# Tuning a minibinder against an AAA+ ATPase domain-containing protein

The target sequence, from an AAA+ ATPase domain-containing protein: MNEENKIKVPPAFSYKDIAKRKFNTMKFEGDWLELIGEPEVSGCWIIWGLSGNGKTRFALQLAKYLTKFQKVFYNTLEEGMKLSFRKALEANNMQSVGSRFSFYSDDLEQLKARLRKERSPNIIFIDSLQYLSANREDLKALLNEFKNKLFIFISHAQGSQPKGEVADEIRYHSDVKIRVHKFLASPAETTRYGGNKPMVIWEEGYRRENVILN

The starting minibinder, 92 residues long: GLEEKQNARAKAFFGFAKDVEDDDAFKVLMDAQNALYMYEYDLDDDDEYDELDEFIGHGFKLFLALVGGNQAAIEKEKAYFKSKGFDLDLSQ

Predicted complex (target, then binder):
Amino acid sequence: MNEENKIKVPPAFSYKDIAKRKFNTMKFEGDWLELIGEPEVSGCWIIWGLSGNGKTRFALQLAKYLTKFQKVFYNTLEEGMKLSFRKALEANNMQSVGSRFSFYSDDLEQLKARLRKERSPNIIFIDSLQYLSANREDLKALLNEFKNKLFIFISHAQGSQPKGEVADEIRYHSDVKIRVHKFLASPAETTRYGGNKPMVIWEEGYRRENVILN
Amino acid sequence: GLEEKQNARAKAFFGFAKDVEDDDAFKVLMDAQNALYMYEYDLDDDDEYDELDEFIGHGFKLFLALVGGNQAAIEKEKAYFKSKGFDLDLSQ
């Protein structure tokens, strides 16, 4: 068969090439713009938080928003394929998104097989990193094979940081680093894309958890 | 077109899923939808609706059988998916 998809690296760049690269971003609006900025369509992000602080709700809200730009695959590893996951989907109105949002519970080899499909989603949530059973070398290989995709890792926390050496390694290399605490999503630092304003994940939950801090 | 059928399938999943009462049945429903995902991911621009329509139609039959508790229909549709390379019985 022919040498399909063989890519030759051009020796020089034009103004059109530079402008094309700048248009490889997602035009976020409103609170998402303030939190994150206008991110590139590929890369690596991490979201971490303690249980019960709104991490899954935030991840699903973000996933829904991202379907405006590209197809999203949500790898439900921690909840798995259980009725509790169905309840999470229903509570966040994920049914309204249609076919641009897909979900399953893939181990690492199943995930790679999925992502090698020509029309597979380009935005991948891993919920959660601790349930993927992947070491540092496996994750590096995954990210290197799929450089044109955006991986969003959901991680357990230990204190104010992601839990464990693998999660900390991902945090170190992530373009967007968001801590979820008491229903507030906060960038750990101004993101690579300029976002720096926290977002309230769930207004009632935020007020309930934060009333004594007022 | 094709996207409209995929959207209808996605919406139908949630309609059927709300009536499923246990984790094992829910997992089989997710397995069936995943088989549809994997098939859809391999489609090129010129793929015919006929095979996808048949595949989606069997997905709806499985969804309906699961909600109705029709064990014979469940086994029939699992056999269909297995004949297409999708083994739905590992997650019972």
């Amino acid at each position: 068969m022919n040498e399909e998809n063989k890519i030759k690296v051009p020796p020089a760049f034009s103004y059109k090439d530079i402008a094309k690269r700048k248009f490889n971003t997602m035009k976020f609006e409103g609170d998402w713009l303030e939190l994150i900025g206008e991110p590139e369509v590929s890369g690596c992000w991490i979201i971490w938080g303690l249980s019960g602080n709104g991490k899954t709700r935030f991840a699903l809200q973000l996933a829904k928003y991202l379907t405006k730009f590209q197809k999203v695959f949500y790898n439900t590893l921690e909840e798995g394929m259980k009725l509790s996951f169905r309840k999470a989907l229903e509570a966040n109105n994920m049914q309204s998104v249609g076919s641009r949002f897909s979900f399953y519970s893939d181990d690492l080899e199943q995930l790679k097989a999925r992502l090698r499909k020509e029309r597979s989603p380009n935005i991948i949530f891993i919920d959660s990193l601790q349930y993927l059973s992947a070491n540092r070398e496996d994750l590096k290989a995954l990210l290197n094979e799929f450089k044109n995709k955006l991986f969003i890792f959901i991680s357990h926390a230990q204190g104010s940081q992601p839990k464990g050496e693998v999660a900390d390694e991902i945090r170190y290399h992530s373009d967007v680093k968001i801590r979820v605490h008491k229903f507030l999503a906060s960038p750990a630092e101004t993101t690579r894309y300029g976002g720096n304003k926290p977002m309230v994940i769930w207004e009632e939950g935020y007020r309930r958890e934060n009333v004594i801090l007022n | 077109g094709l996207e409209e059928k995929q959207n209808a399938r996605a919406k139908a999943f949630f309609g059927f899923a709300k009536d499923v009462e246990d984790d094992d049945a829910f997992k089989v429903l997710m397995d069936a939808q995943n088989a549809l995902y994997m098939y859809e991911y391999d489609l090129d621009d010129d793929d015919e609706y006929d095979e996808l329509d048949e595949f989606i139609g069997h997905g709806f039959k499985l969804f309906l059988a699961l909600v109705g508790g029709n064990q014979a229909a469940i086994e029939k549709e699992k056999a269909y998916f297995k004949s297409k390379g999708f083994d739905l019985d590992l997650s019972q």

The target site combines hydrophobic side chains (Met81, Leu83, Leu89, Met94, Phe103) with Tyr104 and the positively charged Arg86, Arg114, Lys117 and Arg119. Three-letter names denote target residues throughout, while binder residues are spelled out. All structures and binding outcomes here come from computation, not measurement.

1. The first variant changes lysine 18 to leucine, phenylalanine 26 to lysine and tyrosine 41 to aspartate. The lysine's backbone hydrogen-bonds to Arg86, the phenylalanine rests against Met81, Lys82, Leu83 and Arg86, and the tyrosine lies against Arg114, Lys117 and Arg119 through Pro121. The prediction is a large regression from the starting design. No reliable bound arrangement emerges, plausibly because charges replace two well-packed rings.

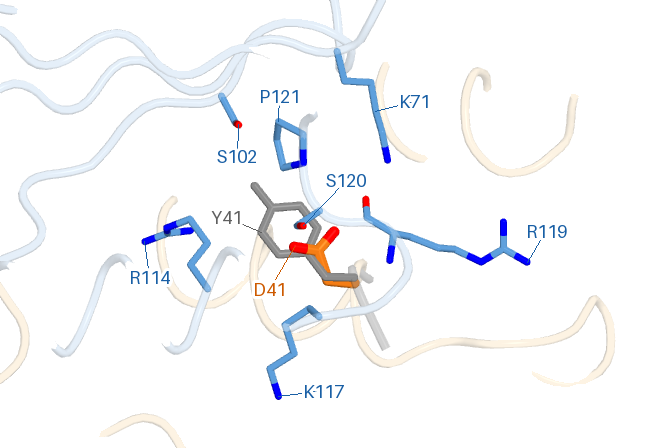
Tyrosine 41 to aspartate on the earlier pose, with the old side chain gray, the new one orange and target residues, including Arg114 and Arg119, blue. These views use one predicted model apiece and draw its polar contacts as dashes; the text follows the consensus of the predictions, so the two can differ.

2. Next come glutamine 6 to asparagine, lysine 11 to arginine and lysine 18 to leucine, all in helix 1. Originally, position 6 grazes Ser99, 11 has no lasting contact and 18 bonds to Arg86. Together, the substitutions disfavor predicted binding. Arginine 11 reaches Ser96 and Gly98, and leucine 18 nestles against Arg86, Leu89, Glu90 and Gln95. However, alanine 10, phenylalanine 13 and alanine 17 lose contacts, which may outweigh those gains.

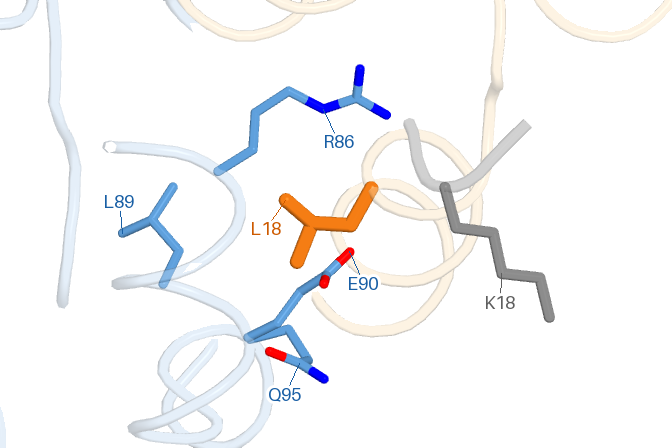
Lysine 18 to leucine, with Arg86, Leu89, Glu90 and Gln95.

3. This variant takes methionine 30 to phenylalanine, tyrosine 41 to glutamine and aspartate 42 to glycine. The methionine touches Met81, Phe85, Phe103 and Tyr104, while the other two meet Lys117, the aspartate through a salt bridge. Predicted binding strength shrinks sharply. The binder has no convincing placement, perhaps because it loses a ring and a charge pair while glycine loosens helix 2.

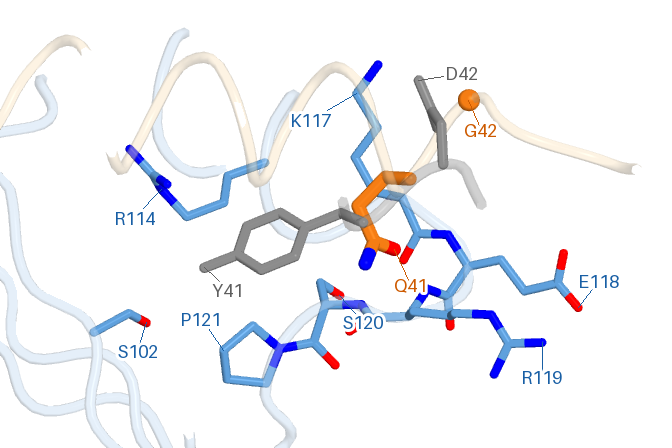
Tyrosine 41 to glutamine and aspartate 42 to glycine on the earlier pose, near Lys117 and Arg119.

4. Asparagine 34 to leucine is paired with glutamate 40 to glutamine. The asparagine leans on Tyr104 and hydrogen-bonds to Arg114, and the glutamate only brushes Arg119. The thing to know about this pair is that it greatly weakens the modelled interaction. Leucine's side chain cannot hydrogen-bond, which may be why no clear pose remains.

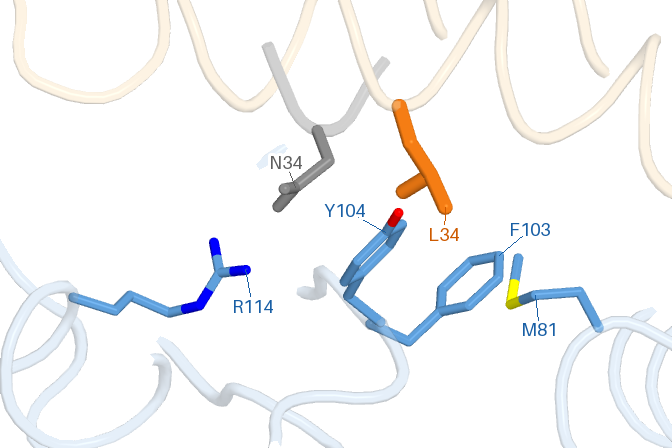
Asparagine 34 to leucine, with Met81, Phe103, Tyr104 and Arg114.

5. Let's talk about glutamine 6 to glutamate with asparagine 34 to tyrosine, replacing a faint contact with Ser99 and the partner of Tyr104 and Arg114. They badly hurt predicted binding and leave the pose uncertain. Tyrosine can hydrogen-bond, but may be too bulky here.

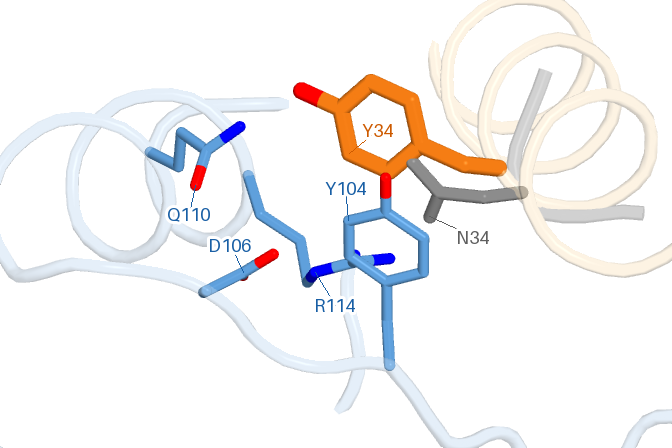
Asparagine 34 to tyrosine, with Tyr104, Asp106, Gln110 and Arg114.

6. Asparagine 34 to glutamine and glutamate 40 to lysine alter the Arg114 partner and the residue skimming Arg119. The computed result is a steep step down, with no dependable pose. Glutamine keeps the amide but adds a carbon, so exact reach may matter, though a lysine near Arg119 could also be responsible.

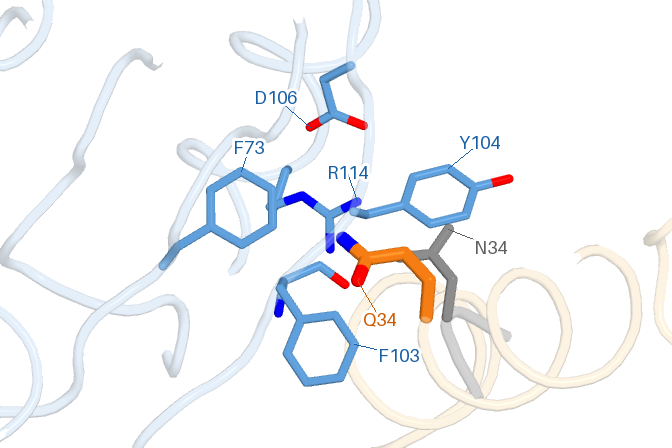
Asparagine 34 to glutamine on the earlier pose, near Tyr104 and Arg114.

7. Here the substitutions are tyrosine 41 to phenylalanine and leucine 43 to aspartate. Both old residues bond to Arg119 through their backbones, and the tyrosine also hydrogen-bonds to Ser102. The pair strongly disfavors modelled binding. With no trustworthy complex to inspect, the missing hydroxyl and the altered loop are both suspects.

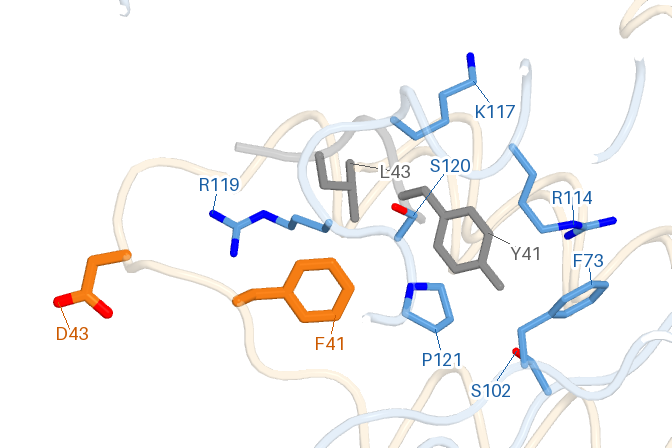
Tyrosine 41 to phenylalanine and leucine 43 to aspartate on the earlier pose, near Ser102 and Arg119.

8. Asparagine 7 to aspartate comes with phenylalanine 14 to glutamate. The asparagine hydrogen-bonds to Ser99, and the phenylalanine sits among Leu89, Met94, Gln95 and Phe103. Predicted binding strength grows, and this becomes the working design. Aspartate 7 keeps the Ser99 bonds, while glutamate 14 touches only Gln95. Tyrosine 41 switches its hydrogen bond from Ser102 to Arg114, phenylalanine 13 leaves Phe103, and methionine 30 leaves Phe85. These contacts don't explain the gain, though extra negative charge may suit this basic site.

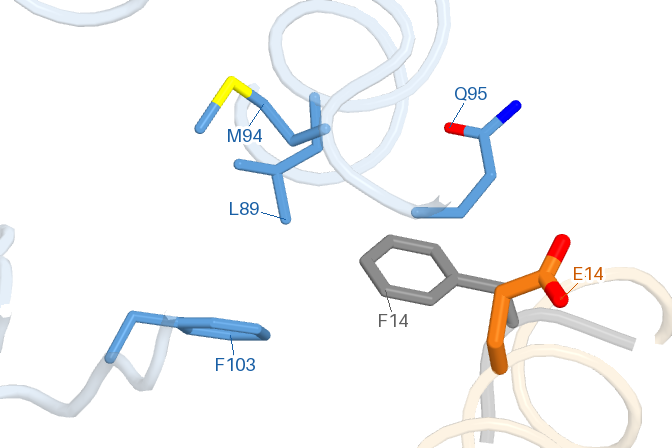
Phenylalanine 14 to glutamate, with Leu89, Met94, Gln95 and Phe103.

9. This variant combines aspartate 23 to leucine, methionine 38 to tyrosine and tyrosine 41 to glutamate. The aspartate touches Lys82 and bonds to Leu83's backbone, the methionine meets Lys117, and tyrosine 41 lies against Arg114 and the loop around Arg119. The point to know is that the trio severely weakens the predicted interaction. No firm pose results, suggesting that a complementary charge cannot replace the ring at 41, although the other substitutions may contribute.

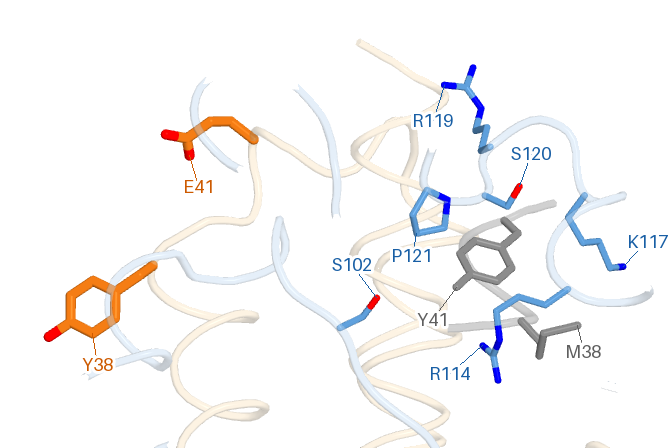
Tyrosine 41 to glutamate and methionine 38 to tyrosine on the earlier pose, near Arg114 and Lys117.

10. Consider valine 20 to threonine, methionine 30 to arginine and glutamate 40 to glutamine. The valine's backbone bonds to Arg86, the methionine touches Met81 and Phe103, and the glutamate grazes Arg119. They help predicted binding, and all three join the working design. Threonine 20 keeps the backbone bond, glutamine 40 brushes Lys71, and arginine 30 lies along Phe103 and Tyr104 while hydrogen-bonding to Ser105. The binder also shifts: glutamate 21 meets Leu83, aspartate 23 forms a salt bridge with Arg86, and tyrosine 37 bonds to Ser99's backbone, while aspartate 7 and alanine 10 release Ser99 and Gly98. Arginine's long stem and polar tip may suit this mixed surface, but its contribution isn't isolated.

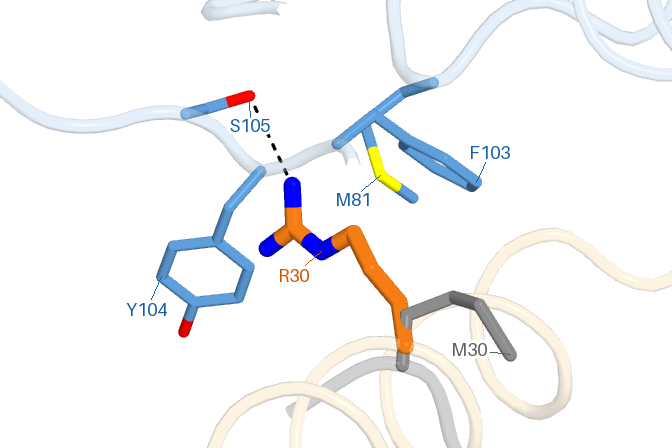
Methionine 30 to arginine, with Met81, Phe103, Tyr104 and Ser105.

11. Glutamine 40 to aspartate and aspartate 46 to glutamate change a light contact with Lys71 and a salt bridge with Arg119, respectively. The prediction is a major regression from the working design, with the pose unresolved. The bridge may need the shorter side chain, or aspartate at 40 may destabilize helix 2.

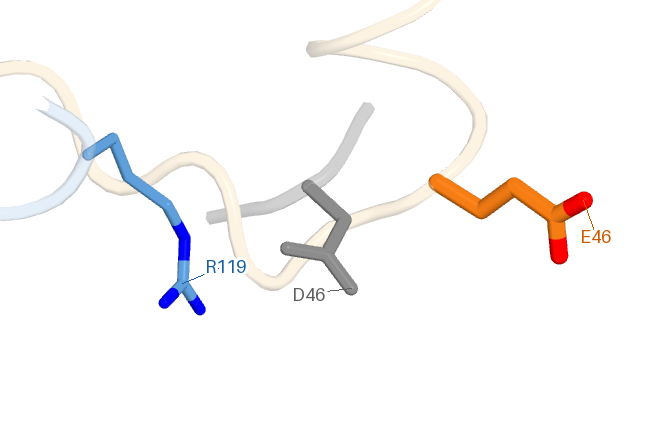
Aspartate 46 to glutamate, with Arg119.

12. Next are glutamate 21 to leucine, arginine 30 to glutamine and asparagine 34 to histidine. The old residues contact, in turn, Leu83, the stretch from Phe103 to Ser105, and Tyr104 with Arg114. These changes heavily disfavor computed binding and give no credible pose. Glutamine may fall short of Ser105, and histidine may fit poorly beside Arg114.

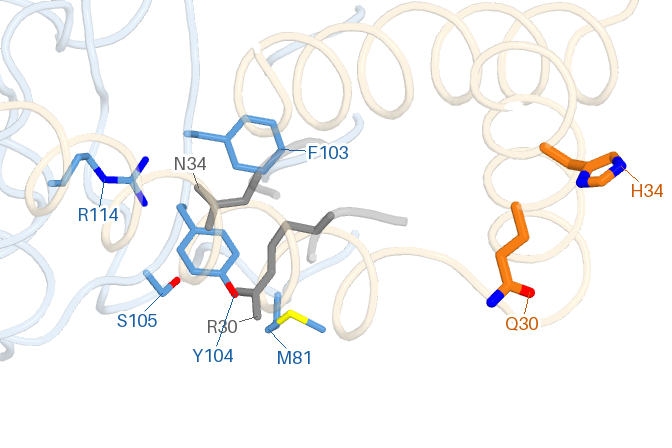
Arginine 30 to glutamine and asparagine 34 to histidine on the earlier pose, near Tyr104, Ser105 and Arg114.

13. Aspartate 23 to glutamate accompanies phenylalanine 63 to tyrosine and leucine 64 to alanine. The aspartate pairs with Arg86; on helix 3, the phenylalanine touches Arg86 and Phe103, and the leucine covers Leu89, Glu90, Met94 and Gln95. Expected binding strength drops steeply. Glutamate 23 now contacts Lys82 and Leu83, tyrosine 63 hydrogen-bonds to Arg86 and Glu90, and alanine 64 reaches only Gln95. Binder positions 21, 61 and 67 also lose contacts. The new hydrogen bonds probably cannot repay the lost packing and salt bridge.

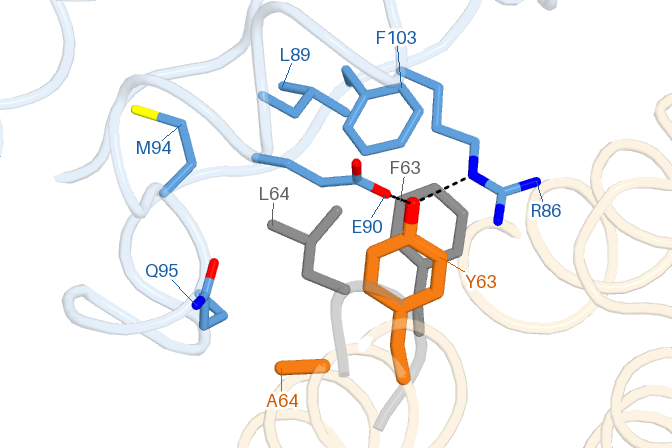
Leucine 64 to alanine and phenylalanine 63 to tyrosine, with Arg86, Leu89, Met94 and Phe103.

14. This variant changes aspartate 23 to asparagine, tyrosine 41 to phenylalanine and leucine 43 to alanine. The originals supply the Arg86 salt bridge, packing around Arg119 and a backbone bond to Arg119. What matters is that the set greatly weakens the predicted interaction, leaving no reliable placement. The lost charge may contribute. So may the lost hydroxyl, although it has no hydrogen bond to the target in the working design.

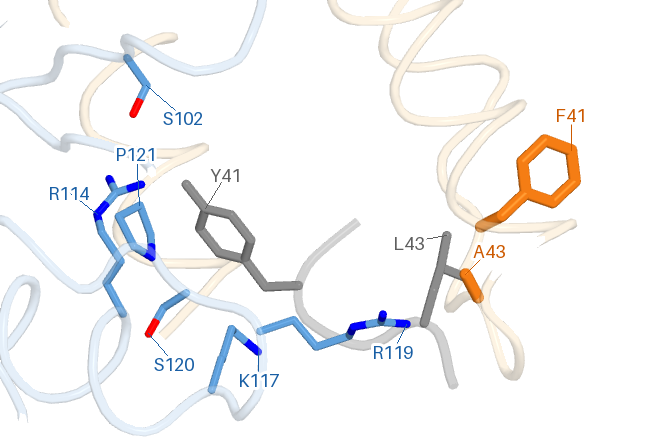
Tyrosine 41 to phenylalanine and leucine 43 to alanine on the earlier pose, near Arg114 and Arg119.

15. Let's turn to aspartate 53 to lysine with leucine 64 to alanine. The aspartate pairs with Lys71 and hydrogen-bonds to Ser99, while the leucine covers the patch around Leu89 and Met94. The substitutions hurt predicted binding severely, and no clear pose emerges. Repulsion from Lys71 and reduced hydrophobic packing are both likely causes.

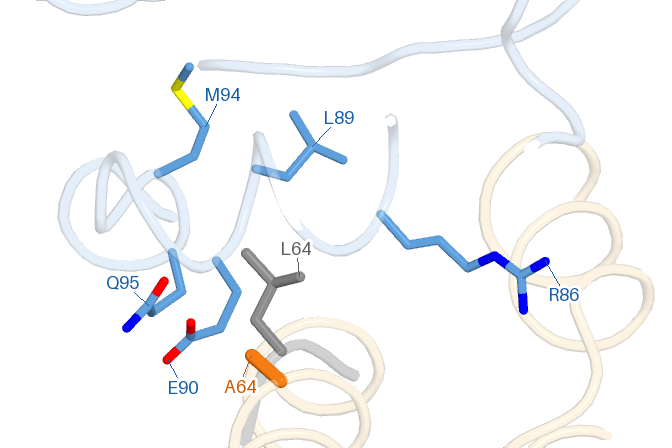
Leucine 64 to alanine on the earlier pose, near Leu89, Met94 and Gln95.

16. Threonine 20 to leucine and glutamate 21 to tryptophan alter loop residues that contact Arg86 and Leu83, respectively. In the prediction, this variant falls far behind the working design. Its placement is uncertain, possibly because the loop cannot accommodate two larger hydrophobic side chains.

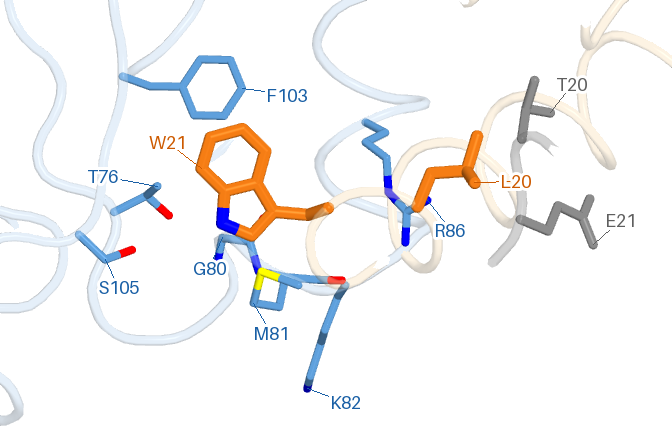
Glutamate 21 to tryptophan and threonine 20 to leucine on the earlier pose, near Met81, Lys82 and Arg86.

The best design is variant 10, which carries aspartate 7, glutamate 14, threonine 20, arginine 30 and glutamine 40. It is predicted to bind far better than the start, with a confidently modelled interface.

Its sequence: GLEEKQDARAKAFEGFAKDTEDDDAFKVLRDAQNALYMYQYDLDDDDEYDELDEFIGHGFKLFLALVGGNQAAIEKEKAYFKSKGFDLDLSQ

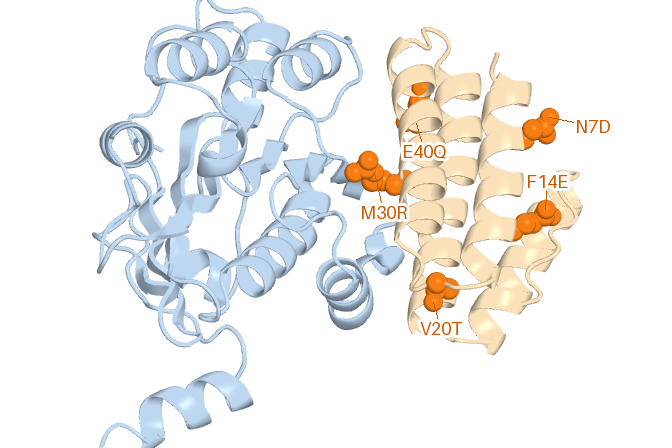
The whole final complex, with the target pale blue, the binder pale orange and side chains that differ from the start as orange spheres.

So what does this target want? The predictions favor an interface carried by binder helices 2 and 3. Helix 2 offers an aromatic ring at 26 for Met81 and Phe103, a long, polar-tipped side chain at 30 for Phe103 through Ser105, a compact asparagine at 34 for Tyr104 and Arg114, and tyrosine at 41 for the loop around Arg119. Helix 3 presents hydrophobic side chains at 60, 63, 64 and 67 to the surface around Arg86, Leu89 and Met94. Aspartates at 23, 42, 46 and 53 pair with Arg86, Lys117, Arg119 and Lys71, respectively.

The predictions argue against replacing asparagine 34 or tyrosine 41, shrinking leucine 64, disturbing those aspartates or adding bulk at 20 and 21. Every variant changes several residues, so the firmest lessons are the repeated ones: all variants altering 34 or 41 are predicted to bind far worse, even with close chemical relatives in their place.